# Designing a nanobody against a DUF1934 protein

The target is a DUF1934 domain-containing protein from Bacillota. Its binding site consists mostly of strands, with a few loops.

Target sequence: MTQFIVLKDKISDQKIYEGEGTISFEGKEKKKIAFHDKQASYIYKLYKDHCEIISESEMKVCLSLYPCQKGAGTIETPFGVIDVTTQTQKYEISEYLIELAYTLSLQGDEQLFHFGLELIEKE

Starting nanobody: EVQLVESGGGLVQPGRSLTLSCAASGFTSSILLMGWYRQAPGKQRELVAAILLSKTLYADSVKGRFTISRDNAKNSIYLQMNSLRPEDTALYYCAALLSVINRLYWGQGTQVTVSS

Predicted structure:
């Protein structure tokens, strides 16, 4: 099934993606949101206790985000795979909004990210 | 809006040095990686050097000659290119990668030409 989606960087309040996305289900506890543009493909997998964000363009980024514990991620570069850890600060999943704030950490350095993915229902 | 503005390119003789600069504006808190790509005529664009958090990455062809650095206060990265060779001739692009959407933003590029 398709829906209109908006991905926004909540720190800068700027739209990153706006367009169609594909919603699919694997049982009642797993929801998959997929979308792409000319540059990259994106997959959000929503599980009952965590989510995974998979994106691929020049590099492949895979993140696991947990609301109550540290998660992990990988960044595939032309020079090898880099492992990172995640720590979630905001984890809100509803029927129309996926809002995630988290830090990525590598060897003591951290950076905060905050994104909202809005699902807009078609009539 | 993310903007990436490169500067510092030019024509230089083999063995000389150049420093490229890139200023980023708009979305520094969402940027996972900043780096430099290059594209020589008739070749595919390749990653040359990048900073991901605190980790620096280099293509084998430039290790020991090129150094990438970052000034977080200015949202800028730099590429110090030493011992330049004719093979380093290319259009050099500053690039920034956003984590969540893996969207790669590019500057317009700055030409580096290494020739006698």
């Amino acid at each position: 099934m398709t829906q209109f989606i908006v991905l926004k960087d909540k720190i800068s309040d700027q739209k990153i993606y706006e367009g169609e996305g594909t919603i699919s289900f694997e049982g009642k506890e797993k929801k998959k949101i997929a979308f792409h543009d000319k540059q990259a493909s994106y997959i959000y997998k929503l599980y009952k206790d965590h989510c995974e964000i998979i994106s691929e363009s020049e590099m492949k980024v895979c993140l696991s985000l947990y609301p109550c514990q540290k998660g992990a991620g990988t960044i595939e570069t032309p020079f090898g795979v880099i492992d990172v850890t995640t720590q979630t600060q905001k984890y809100e999943i509803s029927e129309y909004l996926i809002e995630l704030a988290y830090t990525l950490s590598l060897q003591g350095d951290e950076q905060l990210f905050h994104f909202g993915l809005e699902l807009i229902e078609k009539e | 809006e993310v903007q990436l503005v490169e500067s510092g390119g030019g024509l230089v003789q083999p063995g000389r040095s150049l420093t490229l600069s890139c200023a980023a504006s708009g979305f520094t808190s969402s940027i996972l990686l900043m780096g430099w790509y290059r594209q020589a005529p008739g070749k595919q664009r390749e990653l040359v050097a990048a900073i991901l958090l605190s980790k620096t990455l280099y293509a084998d062809s430039v290790k020991g000659r090129f150094t990438i650095s970052r000034d977080n206060a200015k949202n800028s990265i730099y590429l110090q290119m030493n011992s330049l060779r004719p093979e380093d001739t290319a259009l050099y692009y500053c690039a920034a990668l956003l984590s969540v959407i893996n969207r790669l933003y590019w500057g317009q590029g700055t030409q580096v030409t290494v020739s006698s």

Residues are numbered sequentially along each chain, not by an antibody scheme. All structures and binding effects here come from computation rather than measurement. Each candidate is made from the template, the best design so far, and its substitutions carry forward only if it becomes the new template.

## S29G and S99G

In CDR1, S29 rests against target I11 and makes a backbone hydrogen bond to Q111. In CDR3, S99 touches target F113. Set against the template, the double glycine candidate is indistinguishable in predicted binding.

G29 keeps the hydrogen bond, while G99 only grazes target F113 and F115. Neither serine side chain seems to contribute much.

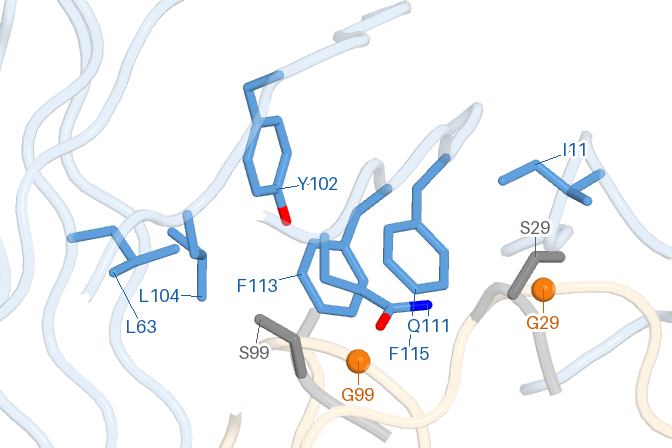
S29G and S99G near target I11, Q111 and F113, with old side chains gray, new ones orange and target residues blue. Throughout, dashed lines are the polar contacts of just the one model drawn; the text goes by what most predictions agree on, which may be fewer bonds.

## L53D and N102R

In CDR2, L53 contacts target L106 and Q111. In CDR3, N102 hydrogen-bonds to target S55, S57 and M59. This candidate is expected to bind far more loosely than the template.

No reliable bound structure emerges, so contacts cannot explain the result. Either new charge might be poorly accommodated.

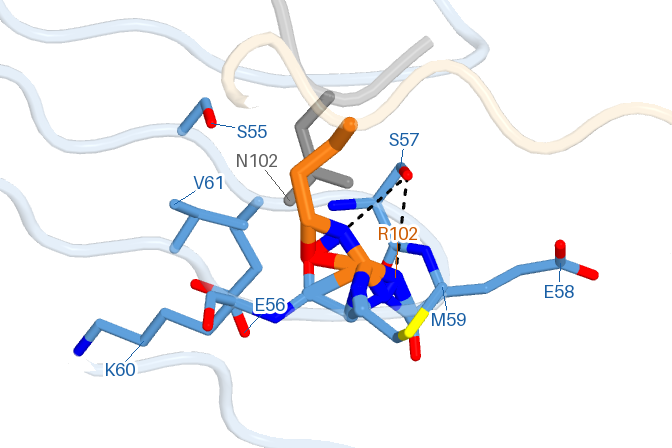
N102R beside target S55, S57 and M59.

## K55D and Y58R

Binder K55 lies against target I82 and L106, while binder Y58 only brushes target F79. Together these substitutions hurt predicted binding.

D55 keeps L106 but loses I82, and R58 remains peripheral. Aspartate probably cannot replace the nonpolar stretch of lysine's side chain.

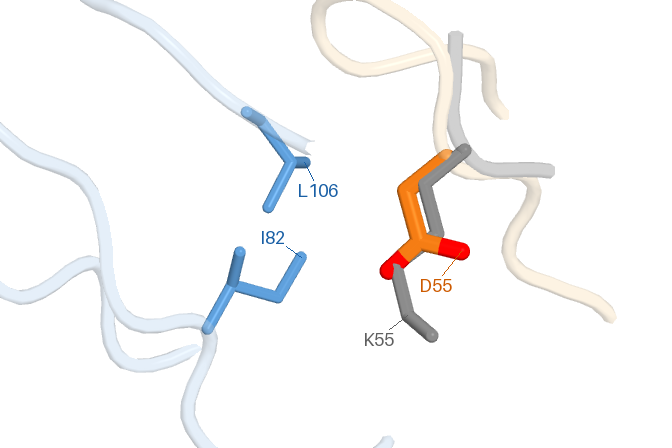
K55D beside target I82 and L106.

## L57M and L104F

In CDR2, L57 contacts target F79 and I82. In CDR3, L104 contacts target E58. Predicted affinity rises, and this candidate becomes the template.

M57 keeps the same partners, F104 adds target M59, and binder W106 now meets E58. The broader aromatic surface may explain the gain, although flexible methionine could also fit better.

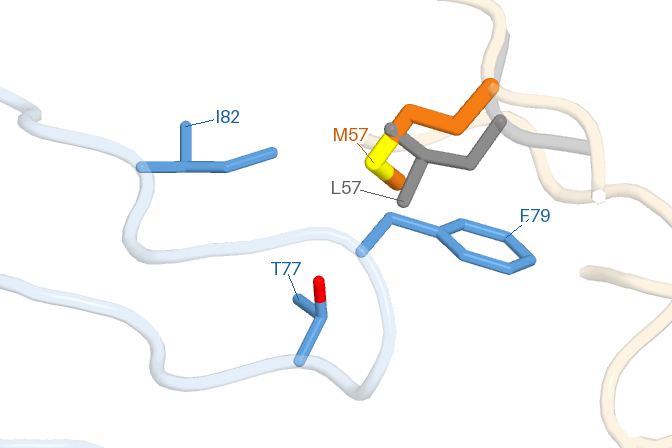
L57M beside target T77, F79 and I82.

## S99D

In this template, binder S99 touches target F113 and F115. Aspartate leaves predicted affinity about level, so serine stays.

D99 touches the same rings. Its charge appears tolerated, but it finds no new partner.

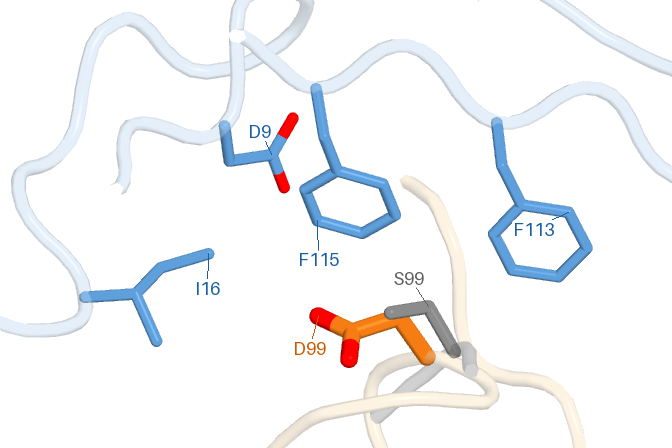
S99D near target F113 and F115.

## S99L

Leucine now replaces the same serine beside target F113 and F115. Compared with the template, predicted binding is superior, and S99L carries forward.

L99 reaches target V61, L63, Y102 and F113, while binder V100 and I101 gain target I16 and Y17, respectively. Leucine likely fills hydrophobic space that glycine, serine and aspartate leave open.

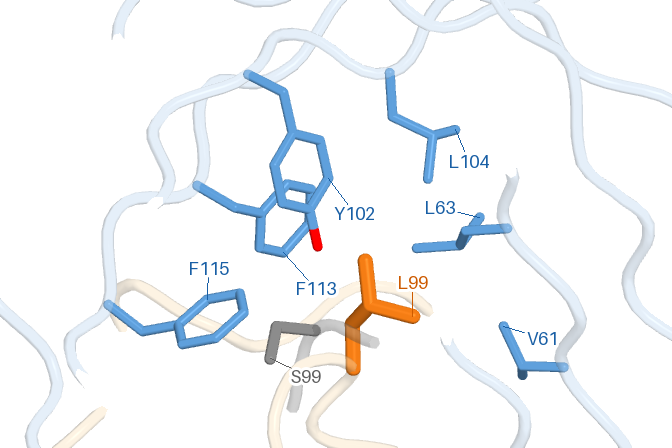
S99L among target V61, L63, Y102 and F113.

## L53D and K55R

Binder L53 lies against target L106, D109 and E110, and binder K55 against target I82 and L106. The candidate is predicted to bind much more loosely.

D53 sits near the like-charged D109, and the binder shifts. R55 keeps I82 and hydrogen-bonds to the backbone of target V81. Both candidates containing L53D fare badly, suggesting repulsion and lost packing, though neither isolates it.

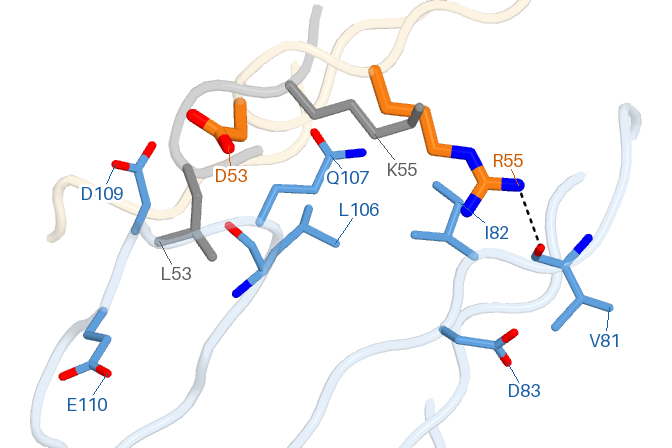
L53D and K55R near target V81, I82, L106 and D109.

## Y58F

Binder Y58 makes only glancing contact with target F79. Removing its hydroxyl neither helps nor hurts computed binding, so the template stands.

F58 is equally peripheral, which probably explains the tie. A new backbone hydrogen bond from binder F104 to target Q39 brings no evident benefit.

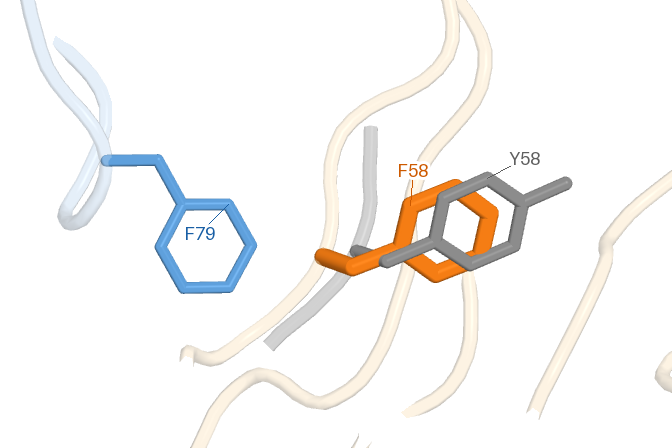
Y58F beside target F79.

## S54A and K55L

Binder S54 hydrogen-bonds to target D109, and binder K55 contacts target I82 and L106. Modelled affinity rises, and both substitutions join the template.

A54 rests against D109 and bonds to it through the backbone. L55 keeps both of lysine's partners, plausibly suiting them better because it is uncharged. Either substitution could supply the gain.

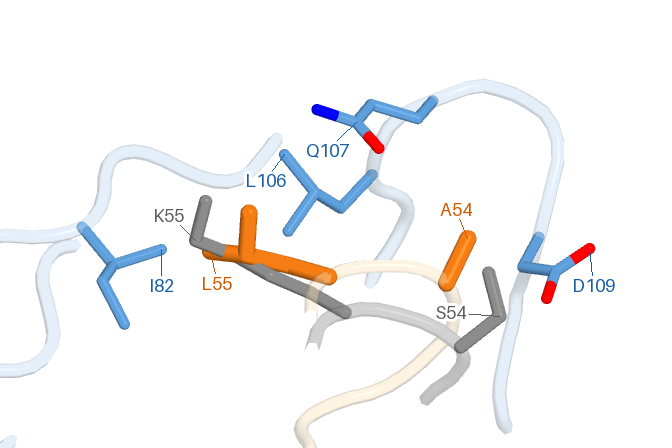
S54A and K55L near target I82, L106 and D109.

## I101T and N102G

Binder I101 contacts target L7, I16, Y17 and Y42. Its neighbour N102 hydrogen-bonds to target Y42, S55, S57 and M59. The prediction is a loss of affinity.

T101 retains only I16, and G102 only a backbone bond to S57. Reduced hydrophobic packing and the missing amide probably both matter.

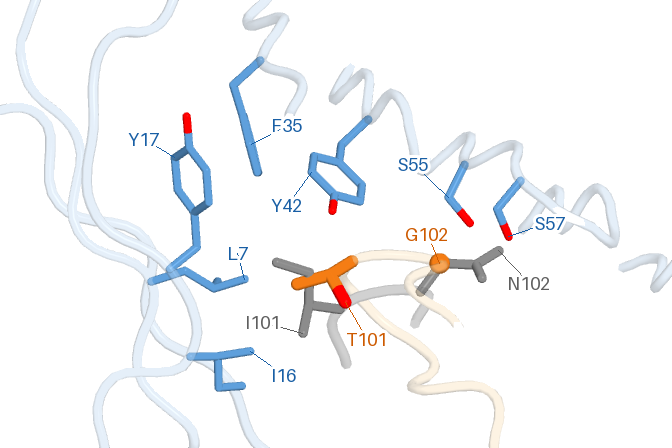
I101T and N102G near target I16, Y42, S55 and S57.

## L99I and I101L

Binder L99 touches target V61 and F113, while binder I101 touches target L7, I16, Y17 and Y42. Against the template, this exchange of isomers gives inferior predicted binding.

I99 meets target L63, F113 and F115, and L101 meets target Y17 and F35. Hydrophobicity hardly changes, so side-chain branching seems to matter at one or both positions.

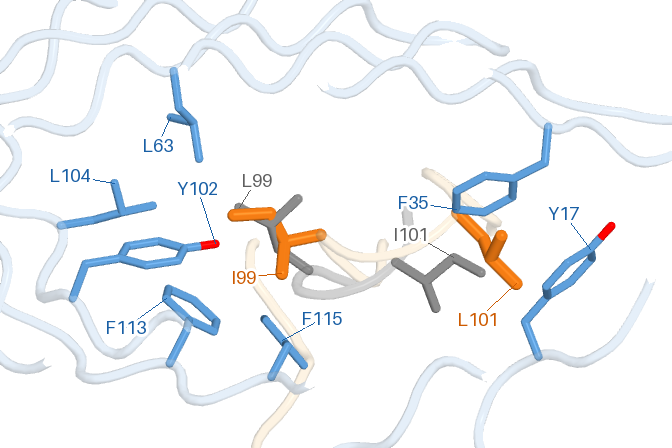
L99I and I101L near target Y17, F35, L63 and F113.

## A54N and V100F

Binder A54 touches target D109 and makes a backbone bond to it. Binder V100 nestles among target L7, I16, F113 and F115. Much looser binding is expected for this candidate.

N54 loses the hydrogen bond, F100 loses F113, and binder L99 leaves target V61. The ring may be too bulky for valine's space, displacing the loop.

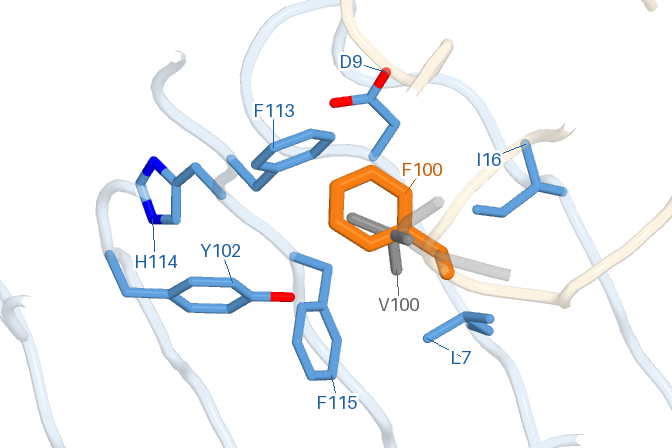
V100F among target L7, I16, F113 and F115.

## L52V and L99S

Binder L52 contacts target I75, and binder L99 contacts target V61 and F113. Shortening both hurts predicted binding severely.

V52 touches target I82 instead. S99 keeps F113 and hydrogen-bonds to target Y102 but loses V61, while binder V100 leaves target L7 and I16. Undoing S99L likely explains part of the loss, with L52V possibly adding to it.

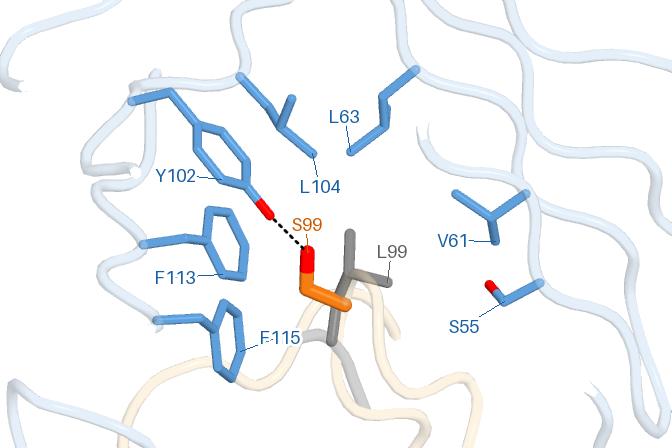
L99S near target V61, Y102 and F113.

## I31H and V100W

Binder I31 makes a backbone hydrogen bond to target Q111, and binder V100 contacts target L7, I16, F113 and F115. Predicted affinity falls sharply.

H31 has no stable partner, and W100 retains only the phenylalanines. As with V100F, crowding is plausible, although the accompanying substitution may share the blame.

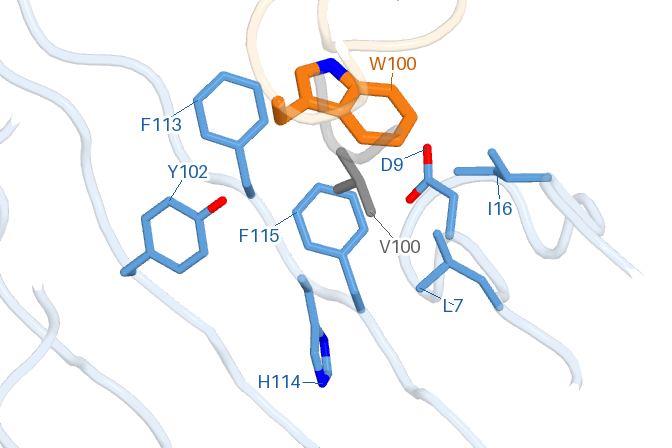
V100W among target L7, I16, F113 and F115.

## L99F and R103Y

Binder L99 sits against target V61 and F113, while binder R103 forms a salt bridge with target D37. The computed result is an affinity loss.

F99 adds target L63, I75, Y102 and L104, but binder L32 and L52 both lose I75. Y103 touches target D37 and Q39 without the salt bridge. The extra packing apparently cannot offset displaced neighbours and a lost charge pair.

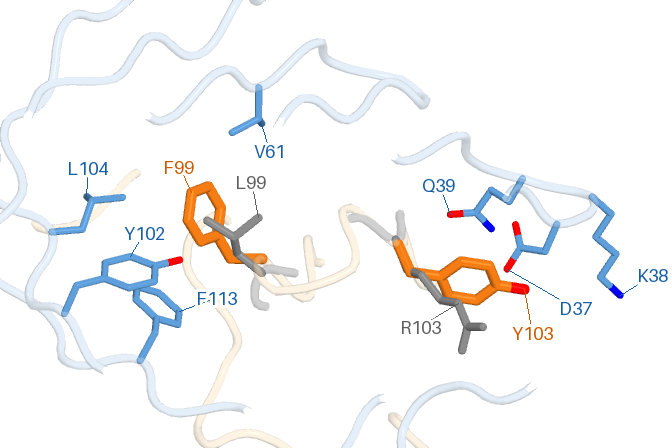
L99F and R103Y near target D37, Q39, V61 and F113.

## N102L and F104Y

Binder N102 hydrogen-bonds to target Y42, S55, S57 and M59, and binder F104 covers target E58 and M59. Set beside the template, the candidate is far inferior in predicted binding.

L102 touches target S55 and V61, but its side chain cannot hydrogen-bond. Y104 trades its packing for a backbone bond to target Q39. Both changes probably loosen the hold on this target loop.

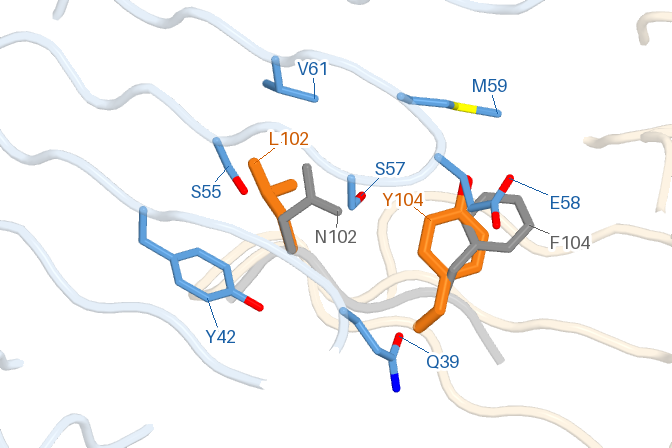
N102L and F104Y near target Q39, S55, E58 and M59.

## A50N and L55T

Binder A50 skims target F79, while binder L55 contacts target I82 and L106. Binding is expected to be looser than the template's.

N50 makes only faint contacts. T55 gains a hydrogen bond to target Q107 but loses I82, and binder A54 loses its bond to target D109. As with K55D, a short polar side chain seems a poor match here.

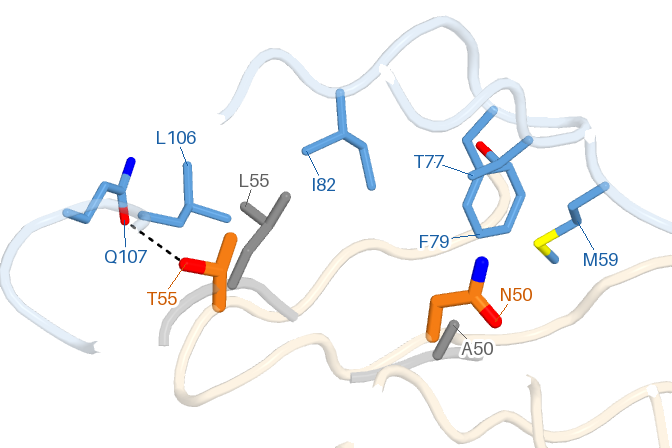
A50N and L55T near target F79, I82, L106 and Q107.

## What this target wants from a binder

The best design carries S54A, K55L, L57M, S99L and L104F. It is predicted to bind far better than the starting nanobody, with a confidently modelled interface.

Final sequence: EVQLVESGGGLVQPGRSLTLSCAASGFTSSILLMGWYRQAPGKQRELVAAILLALTMYADSVKGRFTISRDNAKNSIYLQMNSLRPEDTALYYCAALLLVINRFYWGQGTQVTVSS

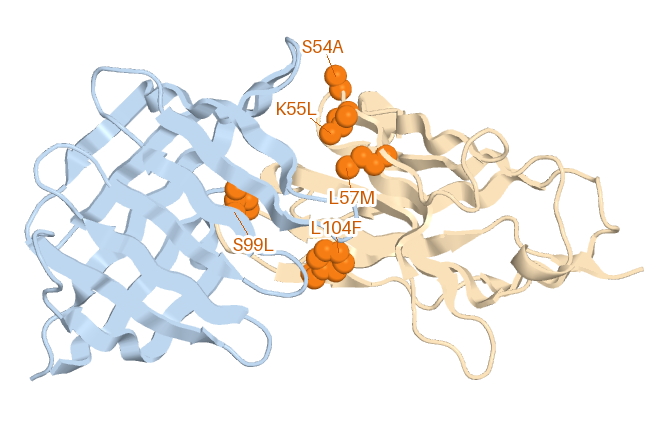
The final complex, with the target pale blue, the binder pale orange and substituted side chains as orange spheres.

The predictions favor closely fitted aliphatic side chains in CDR3: leucine at 99, valine at 100 and isoleucine at 101, against the target's hydrophobic strands. Beside them, they favor keeping N102 for its hydrogen bonds and R103 for its salt bridge, with F104 over target E58 and M59.

In CDR2, they favor nonpolar L52, L53, L55 and M57 across target I75, F79, I82 and L106, with small A54 beside target D109. CDR1 supplies L32 packing and hydrogen bonds to target D9 and Q111.

They disfavor negative charge at binder position 53, short polar residues at 55, aromatic bulk at 100, and replacing I101, N102 or R103. These cautions are inferred from paired substitutions, and only S99L shows a predicted gain on its own.